Scientist: This site on Legionella cytochrome c5 mixes nonpolar loop residues with exposed backbone, histidines and acidic side chains. How does a minibinder cover the greasy parts while keeping the polar groups satisfied?

The target is: MRFLSRLLLLLLSTTLWAASHHPQDFLKEVRGRSDEGRQIVNHYCANCHATKPLIELGAPKIGQASDWEPRLKAGLELLFQQADTGINAMPARGGCFECSDEQLKLAILALLPEKVIIDQKLIKKFLEKTNS

The starting binder is: MSEEKLRARKEFRVFLLQKFFEFQEEAEEVFRKTDDPEFRESKVEALAEFYKNELLKFYEENKGLLDSEEDRKVLEIFLKSFEKAAQMMLEEQ

Here is the predicted structure of the unmutated complex.
């Protein structure tokens, strides 16, 4: 009975300790997951890019082809450069300066319509560049 | 536009968004620490007001460089966004 009570207290302490608010803890947690880009979008980008955003800056909406098609005509690398440095009302890197370039690229891909990202060769090339 | 104004505008947009993230993180912490709806409302509304004042202070201190109508409109959108976010979080508890 007393050993179980001590274990319960340790578990509660571990739970409180695991409730970190640091961006690095979030990014470490999602790293390598199959939905890593979508998790980053939900955490950093959706405030502006959701269909019904909290911050109404007129940003292109997640998955909406009519919003993204004009922006994609110049290619994925230009889209990354614009996200990296900021463009118009969009802050640089969507505020995720802790994101790696690969994580930012994964987030960009998760914003795009599924129909656009079916070109796996183009996507693989986009993700393999380390200095874009 | 001058290089100094362009830099100030980029820094401003980053500042606005980072303060919004800080608000969200602190408000979520309030919800984790207590289930009391009156305490949640009081703290979240105080946090929203604190961060809105931080935005206004930054804008006023940099008004000479942030002198466009677009800069003012972006500020106003963010100020409204703190209120909207606070209200939505409190309604979803």
């Amino acid at each position: 009975m007393r050993f179980l009570s001590r274990l319960l207290l340790l578990l509660l302490s571990t739970t409180l300790w695991a409730a970190s608010h640091h961006p690095q803890d979030f990014l470490k947690e999602v790293r390598g997951r199959s939905d890593e880009g979508r998790q980053i979008v939900n955490h950093y980008c959706a405030n502006c890019h959701a269909t019904k955003p909290l911050i109404e800056l007129g940003a292109p909406k997640i998955g909406q082809a009519s919003d993204w098609e004009p922006r994609l005509k110049a290619g994925l690398e230009l889209l990354f450069q614009q996200a990296d440095t900021g463009i118009n009302a969009m802050p640089a890197r969507g505020g995720c300066f802790e994101c790696s370039d690969e994580q930012l690229k994964l987030a960009i891909l998760a914003l795009l319509p599924e129909k656009v990202i079916i070109d796996q060769k183009l996507i693989k090339k986009f993700l393999e560049k380390t200095n874009s | 536009m001058s290089e100094e104004k362009l830099r100030a505008r980029k820094e401003f947009r980053v500042f606005l968004l980072q303060k919004f993230f800080e608000f969200q993180e602190e408000a979520e912490e309030v919800f984790r620490k207590t289930d009391d709806p009156e305490f949640r409302e009081s703290k979240v509304e105080a946090l929203a007001e604190f961060y809105k004042n931080e935005l206004l202070k930054f804008y006023e201190e940099n008004k000479g460089l942030l002198d466009s109508e677009e800069d003012r409109k972006v500020l106003e959108i963010f100020l409204k966004s703190f209120e909207k976010a606070a209200q939505m979080m409190l309604e979803e508890q």

Colleague: Every structure here, like every gain, loss or lack of change, is a computational estimate rather than a measurement. The binder's first helix lies against target residues including N47, P91 and F97, while its third follows the target loop from P53 to L57. Each round alters the template, meaning the best design so far.

Scientist: Round one is L17→F + E25→D, in the first helix. L17 rests on target P91 and G94, and E25 grazes H21 and H22. What happens?

Colleague: The variant is predicted to bind more weakly. F17 meets target C48, L57 and P91, and D25 hydrogen-bonds to H21, but the binder shifts and its R13 loses a hydrogen bond to the target's N88 backbone. The rigid ring may fit poorly, though either swap could be responsible.

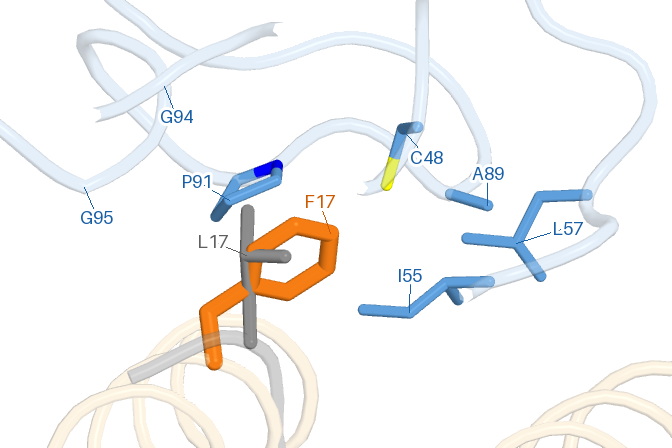
L17→F near target C48, L57 and P91, with the old side chain gray, the new one orange and target residues blue. In every panel, a dashed line is a polar contact in that particular model; the discussion ignores those that don't recur across predictions.

Scientist: What about A85→L, where the third helix touches target L54?

Colleague: Predicted binding is about the same. Leucine still touches L54, but the binder moves, and its Q24, S81 and K84 lose hydrogen bonds. Added nonpolar surface may just offset those losses. The template stays, as it does after any tie or loss.

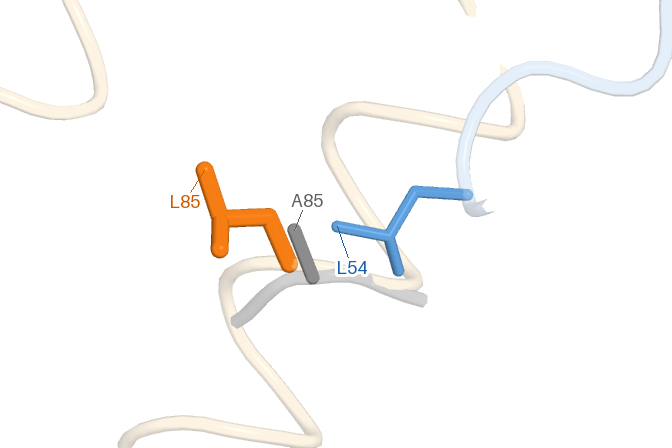
A85→L beside target L54.

Scientist: And L17→R, replacing the leucine against target P91 and G94?

Colleague: The modelled interface deteriorates sharply. No reliable pose emerges, but burying a charge on this nonpolar patch is probably costly.

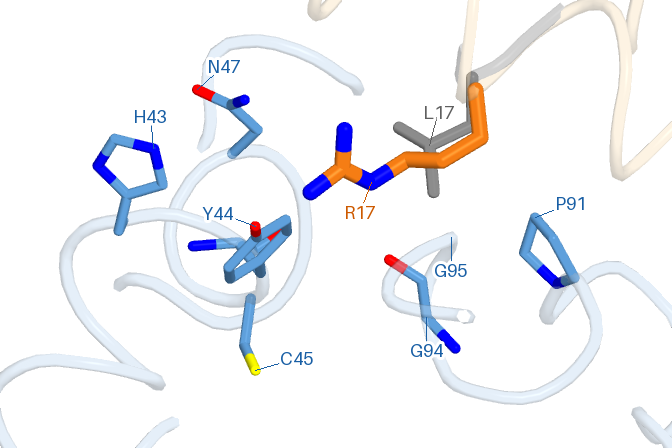
L17→R overlaid on the template's pose, near target Y44, P91 and G94.

Scientist: Next is R13→M + R32→I, in the first helix. R13 bonds to the target's N88 backbone and lies against A89 and P91, while R32 has no stable partner.

Colleague: The modelled interface holds level. M13 keeps the contacts with A89 and P91 without the hydrogen bond, suggesting that arginine's hydrocarbon stretch does much of the work here.

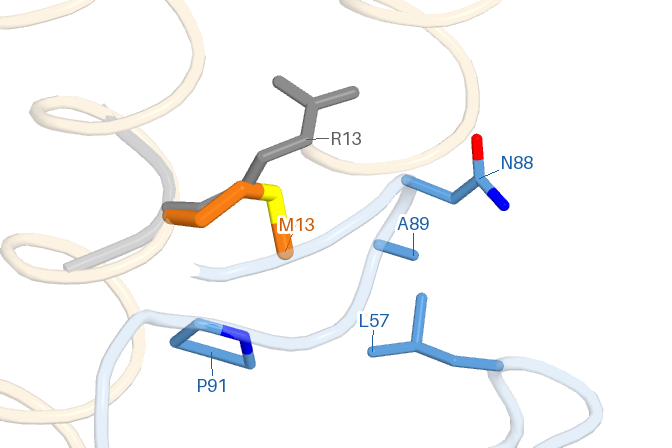
R13→M near target N88, A89 and P91.

Scientist: What does E70→M do? That third-helix glutamate only brushes target A89.

Colleague: It leaves predicted binding essentially unchanged. Methionine settles against target N88, perhaps too peripheral a contact to matter.

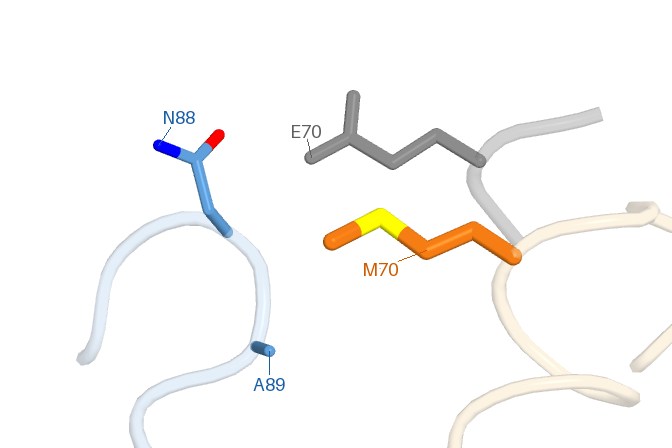
E70→M beside target N88 and A89.

Scientist: How about R32→Q, at the arginine with no lasting target contact?

Colleague: The design is predicted to bind about as tightly as the template. Q32 touches target H21 and hydrogen-bonds to it, but an exposed bond probably gains little over bonding to water.

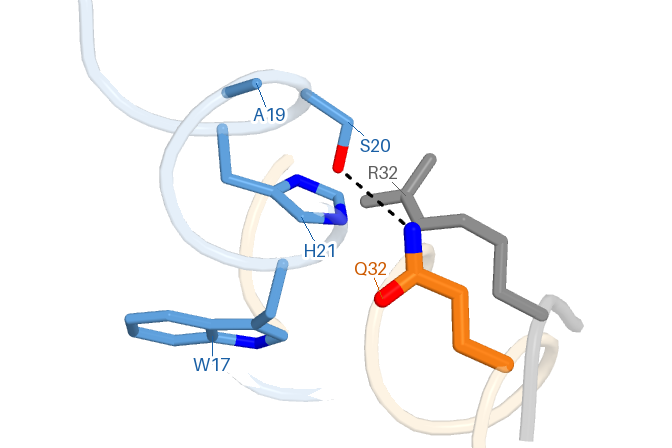
R32→Q near target A19, S20 and H21.

Scientist: F20, in the first helix, sits against target N47, L54 and I55. What comes of F20→W?

Colleague: This variant is predicted to bind far more weakly. Tryptophan keeps those neighbours and adds a hydrogen bond to N47, yet binder F21, F78 and A85 lose contact with target G95, L57 and L54, respectively. The larger ring seems to prop the surfaces apart.

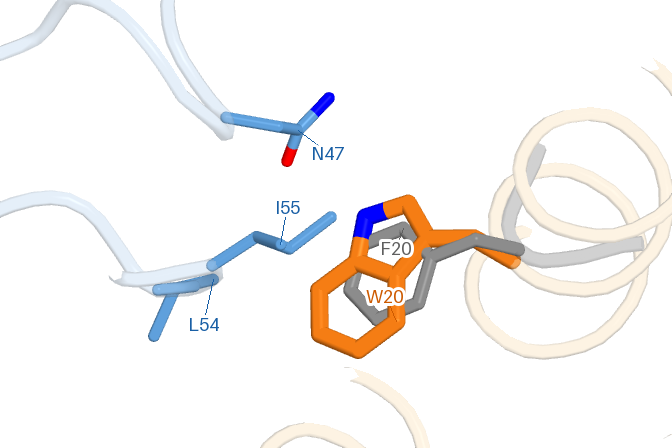
F20→W among target N47, L54 and I55.

Scientist: S81, in the third helix, hydrogen-bonds to the target's L54 backbone and touches I55. What about S81→L?

Colleague: The modelled interface deteriorates severely, leaving no dependable pose. Leucine's side chain cannot make that bond and probably needs more room than the loop allows.

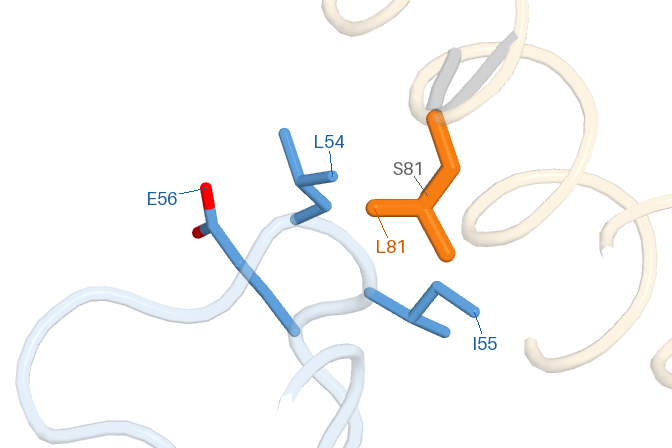
S81→L overlaid on the template's pose, beside target L54, I55 and E56.

Scientist: Take K10→I + E29→D, in the first helix. K10 skims target T85 and G86, and E29 makes no steady contact.

Colleague: Together they give a design predicted to bind more weakly. Neither new residue holds on to the target, and the contacts don't explain the decline.

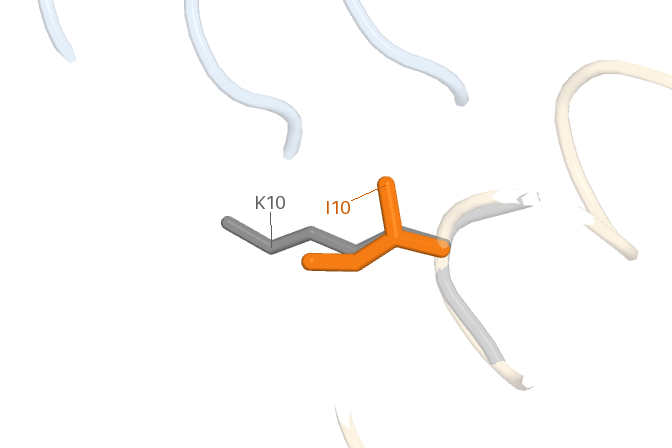
K10→I with the template overlaid on the new pose and no target residue close enough to draw.

Scientist: And V14→A, where the first helix leans on target F97?

Colleague: The modelled interface deteriorates. Alanine loses F97 and only grazes target P91, while binder F78 leaves target L57. A methyl group is likely too short to replace valine.

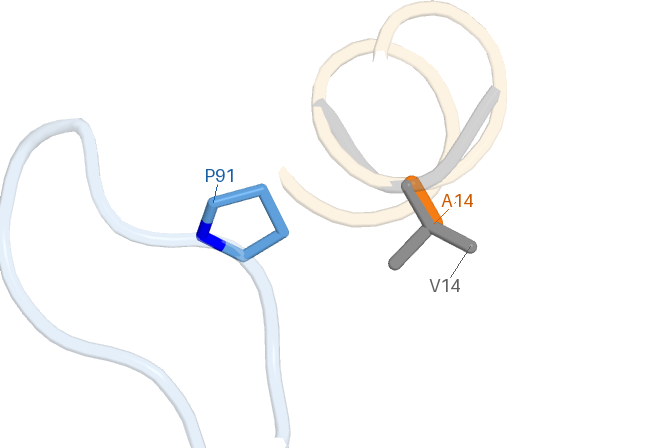
V14→A near target P91, with the template overlaid on the new pose.

Scientist: A turn along that helix, Q18 just brushes target G95 and F97. What does Q18→R do?

Colleague: The design is predicted to bind more tightly and becomes the template. R18 hydrogen-bonds to the target's G95 backbone, lies against F97 and forms a salt bridge with E98. Arginine appears to suit this spot because its long stem can pack while its charged tip reaches the acid.

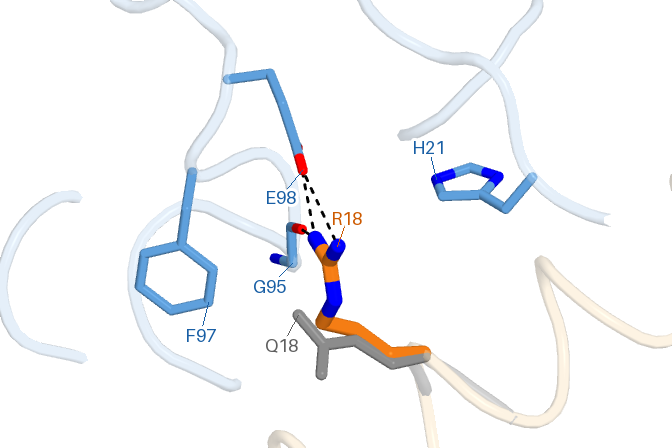
Q18→R near target G95, F97 and E98, with the earlier binder overlaid on the new pose.

Scientist: With R18 in place, what about K73→R? That third-helix lysine has no regular target partner.

Colleague: Predicted binding hardly moves. Arginine finds no partner either, which probably explains the tie, although binder E25 loses a hydrogen bond that it makes to the target's H22 backbone in this template.

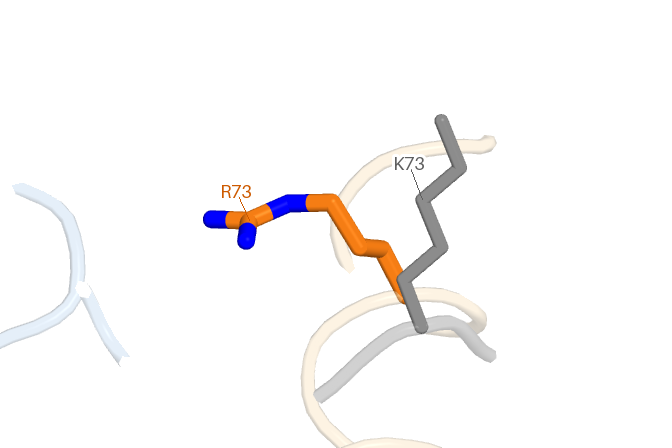
K73→R, with no target residue close enough to draw.

Scientist: Next is L17→F + F50→L. L17 touches target P91 and G94, while F50, in the second helix, has no steady target contact.

Colleague: Here the modelled interface deteriorates. F17 again meets target C48, L57 and P91, while binder E25 loses contacts with H21 and H22, and binder I77 leaves target I55. Both rounds with F17 fare poorly, which casts suspicion on the ring, but neither isolates it.

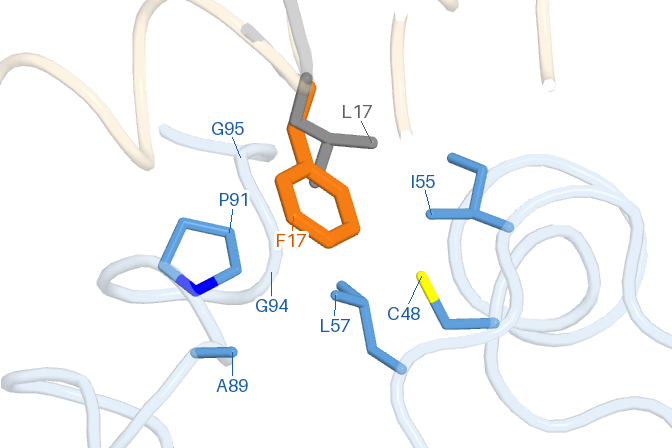
L17→F near target C48, L57 and P91.

Scientist: What of F20→P + S81→M? F20 covers target N47, L54 and I55, and S81 bonds to the L54 backbone beside I55.

Colleague: The pair is predicted to make the design bind much more weakly, and no trustworthy pose results. Proline removes the ring and may distort the helix, while methionine gives up the hydroxyl and adds bulk. Either could suffice.

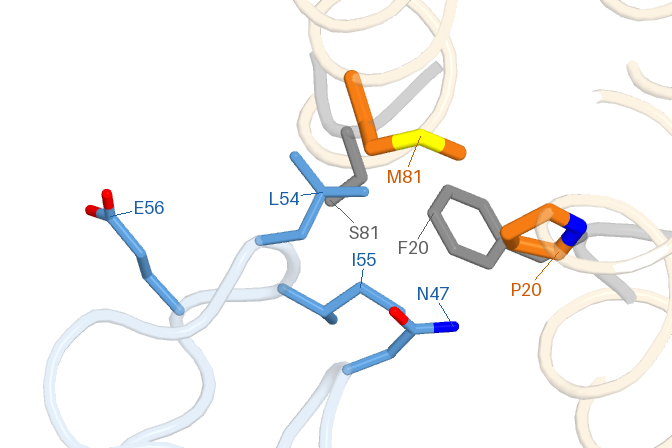
F20→P + S81→M near target N47, L54, I55 and E56.

Scientist: And L17→M + E25→W? L17 rests on target P91 and G94, and E25 hydrogen-bonds to target H21 and the H22 backbone.

Colleague: The modelled interface improves, and both swaps join R18 in the template. M17 nestles against target I55 and P91, and W25 against H22 and P23, although binder F78 loses target L57. Flexible methionine may adapt to the nonpolar patch, and tryptophan's broad face may be worth more than glutamate's hydrogen bonds. The credit cannot be divided between them.

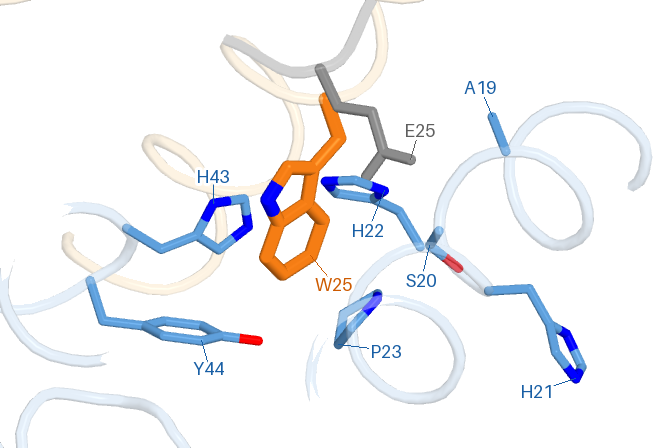
E25→W near target H21, H22 and P23.

Scientist: How does R32→D + K84→R fare? R32 lacks a stable partner. K84, in the third helix, bonds to the target's P53 backbone, touches L54 and pairs with E56.

Colleague: The modelled interface is about as good as before, so neither swap is kept. R84 retains the salt bridge, lies against target L54 and E56, and bonds to the L54 backbone instead. Either positive side chain seems to serve.

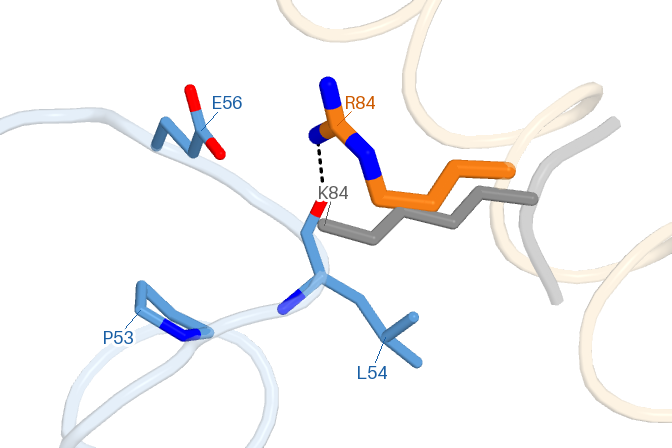
K84→R beside target P53, L54 and E56.

Scientist: What about S81→F, replacing the serine that bonds to the target's L54 backbone and touches I55?

Colleague: That design is predicted to bind far more weakly. The ring contacts L54 and I55 without the hydrogen bond, while binder M17 loses target I55 and binder R18 loses its hold on G95. As with leucine and methionine here, extra bulk and the missing hydroxyl are the likely causes.

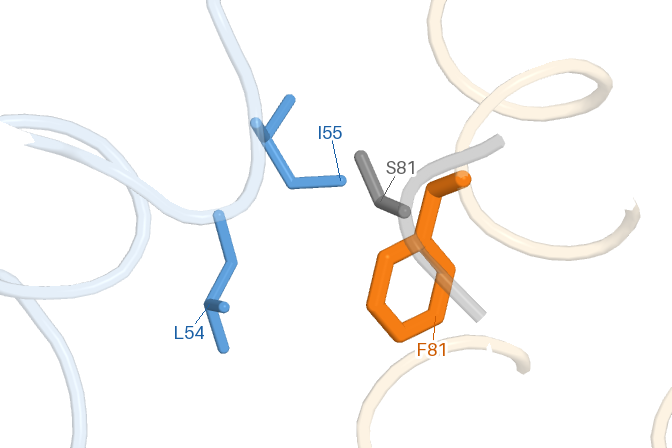
S81→F beside target L54 and I55.

Scientist: Which design comes out best overall?

Colleague: The one carrying L17→M + Q18→R + E25→W. It is predicted to bind far more tightly than the starting binder, and its interface is modelled with confidence.

Its sequence is: MSEEKLRARKEFRVFLMRKFFEFQWEAEEVFRKTDDPEFRESKVEALAEFYKNELLKFYEENKGLLDSEEDRKVLEIFLKSFEKAAQMMLEEQ

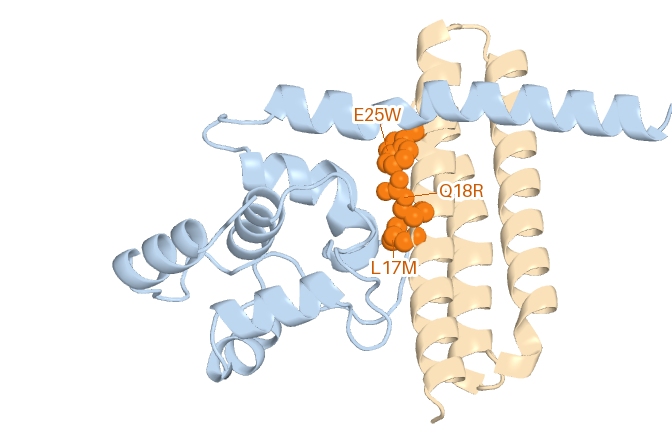
The whole final complex, with the target pale blue, the binder pale orange and the side chains from L17→M + Q18→R + E25→W as orange spheres.

Scientist: So what does this target want from a binder?

Colleague: On the first helix, the predictions favor arginine at 18, reaching target G95, F97 and E98. They also favor a flexible nonpolar residue at 17, against target I55 and P91, together with tryptophan at 25, over H22 and P23. Valine suits position 14, beside target F97, and phenylalanine suits 20, among N47, L54 and I55. Binder F21 and Q24 also make contact, though no round varies them.

On the third helix, the models favor a small serine at 81, bonded to the target's L54 backbone, and accept lysine or arginine at 84, opposite target E56. Nonpolar binder residues V74, I77, F78, A85 and M88 line the same loop.

The predictions argue against charge at 17, and less firmly against a ring there. They also disfavor trimming 14 to alanine, enlarging 20 to tryptophan and putting bulk at 81, and proline at 20 is suspect. New contacts at 32 or 70 bring little predicted benefit, and any added contact has to be weighed against those it displaces elsewhere.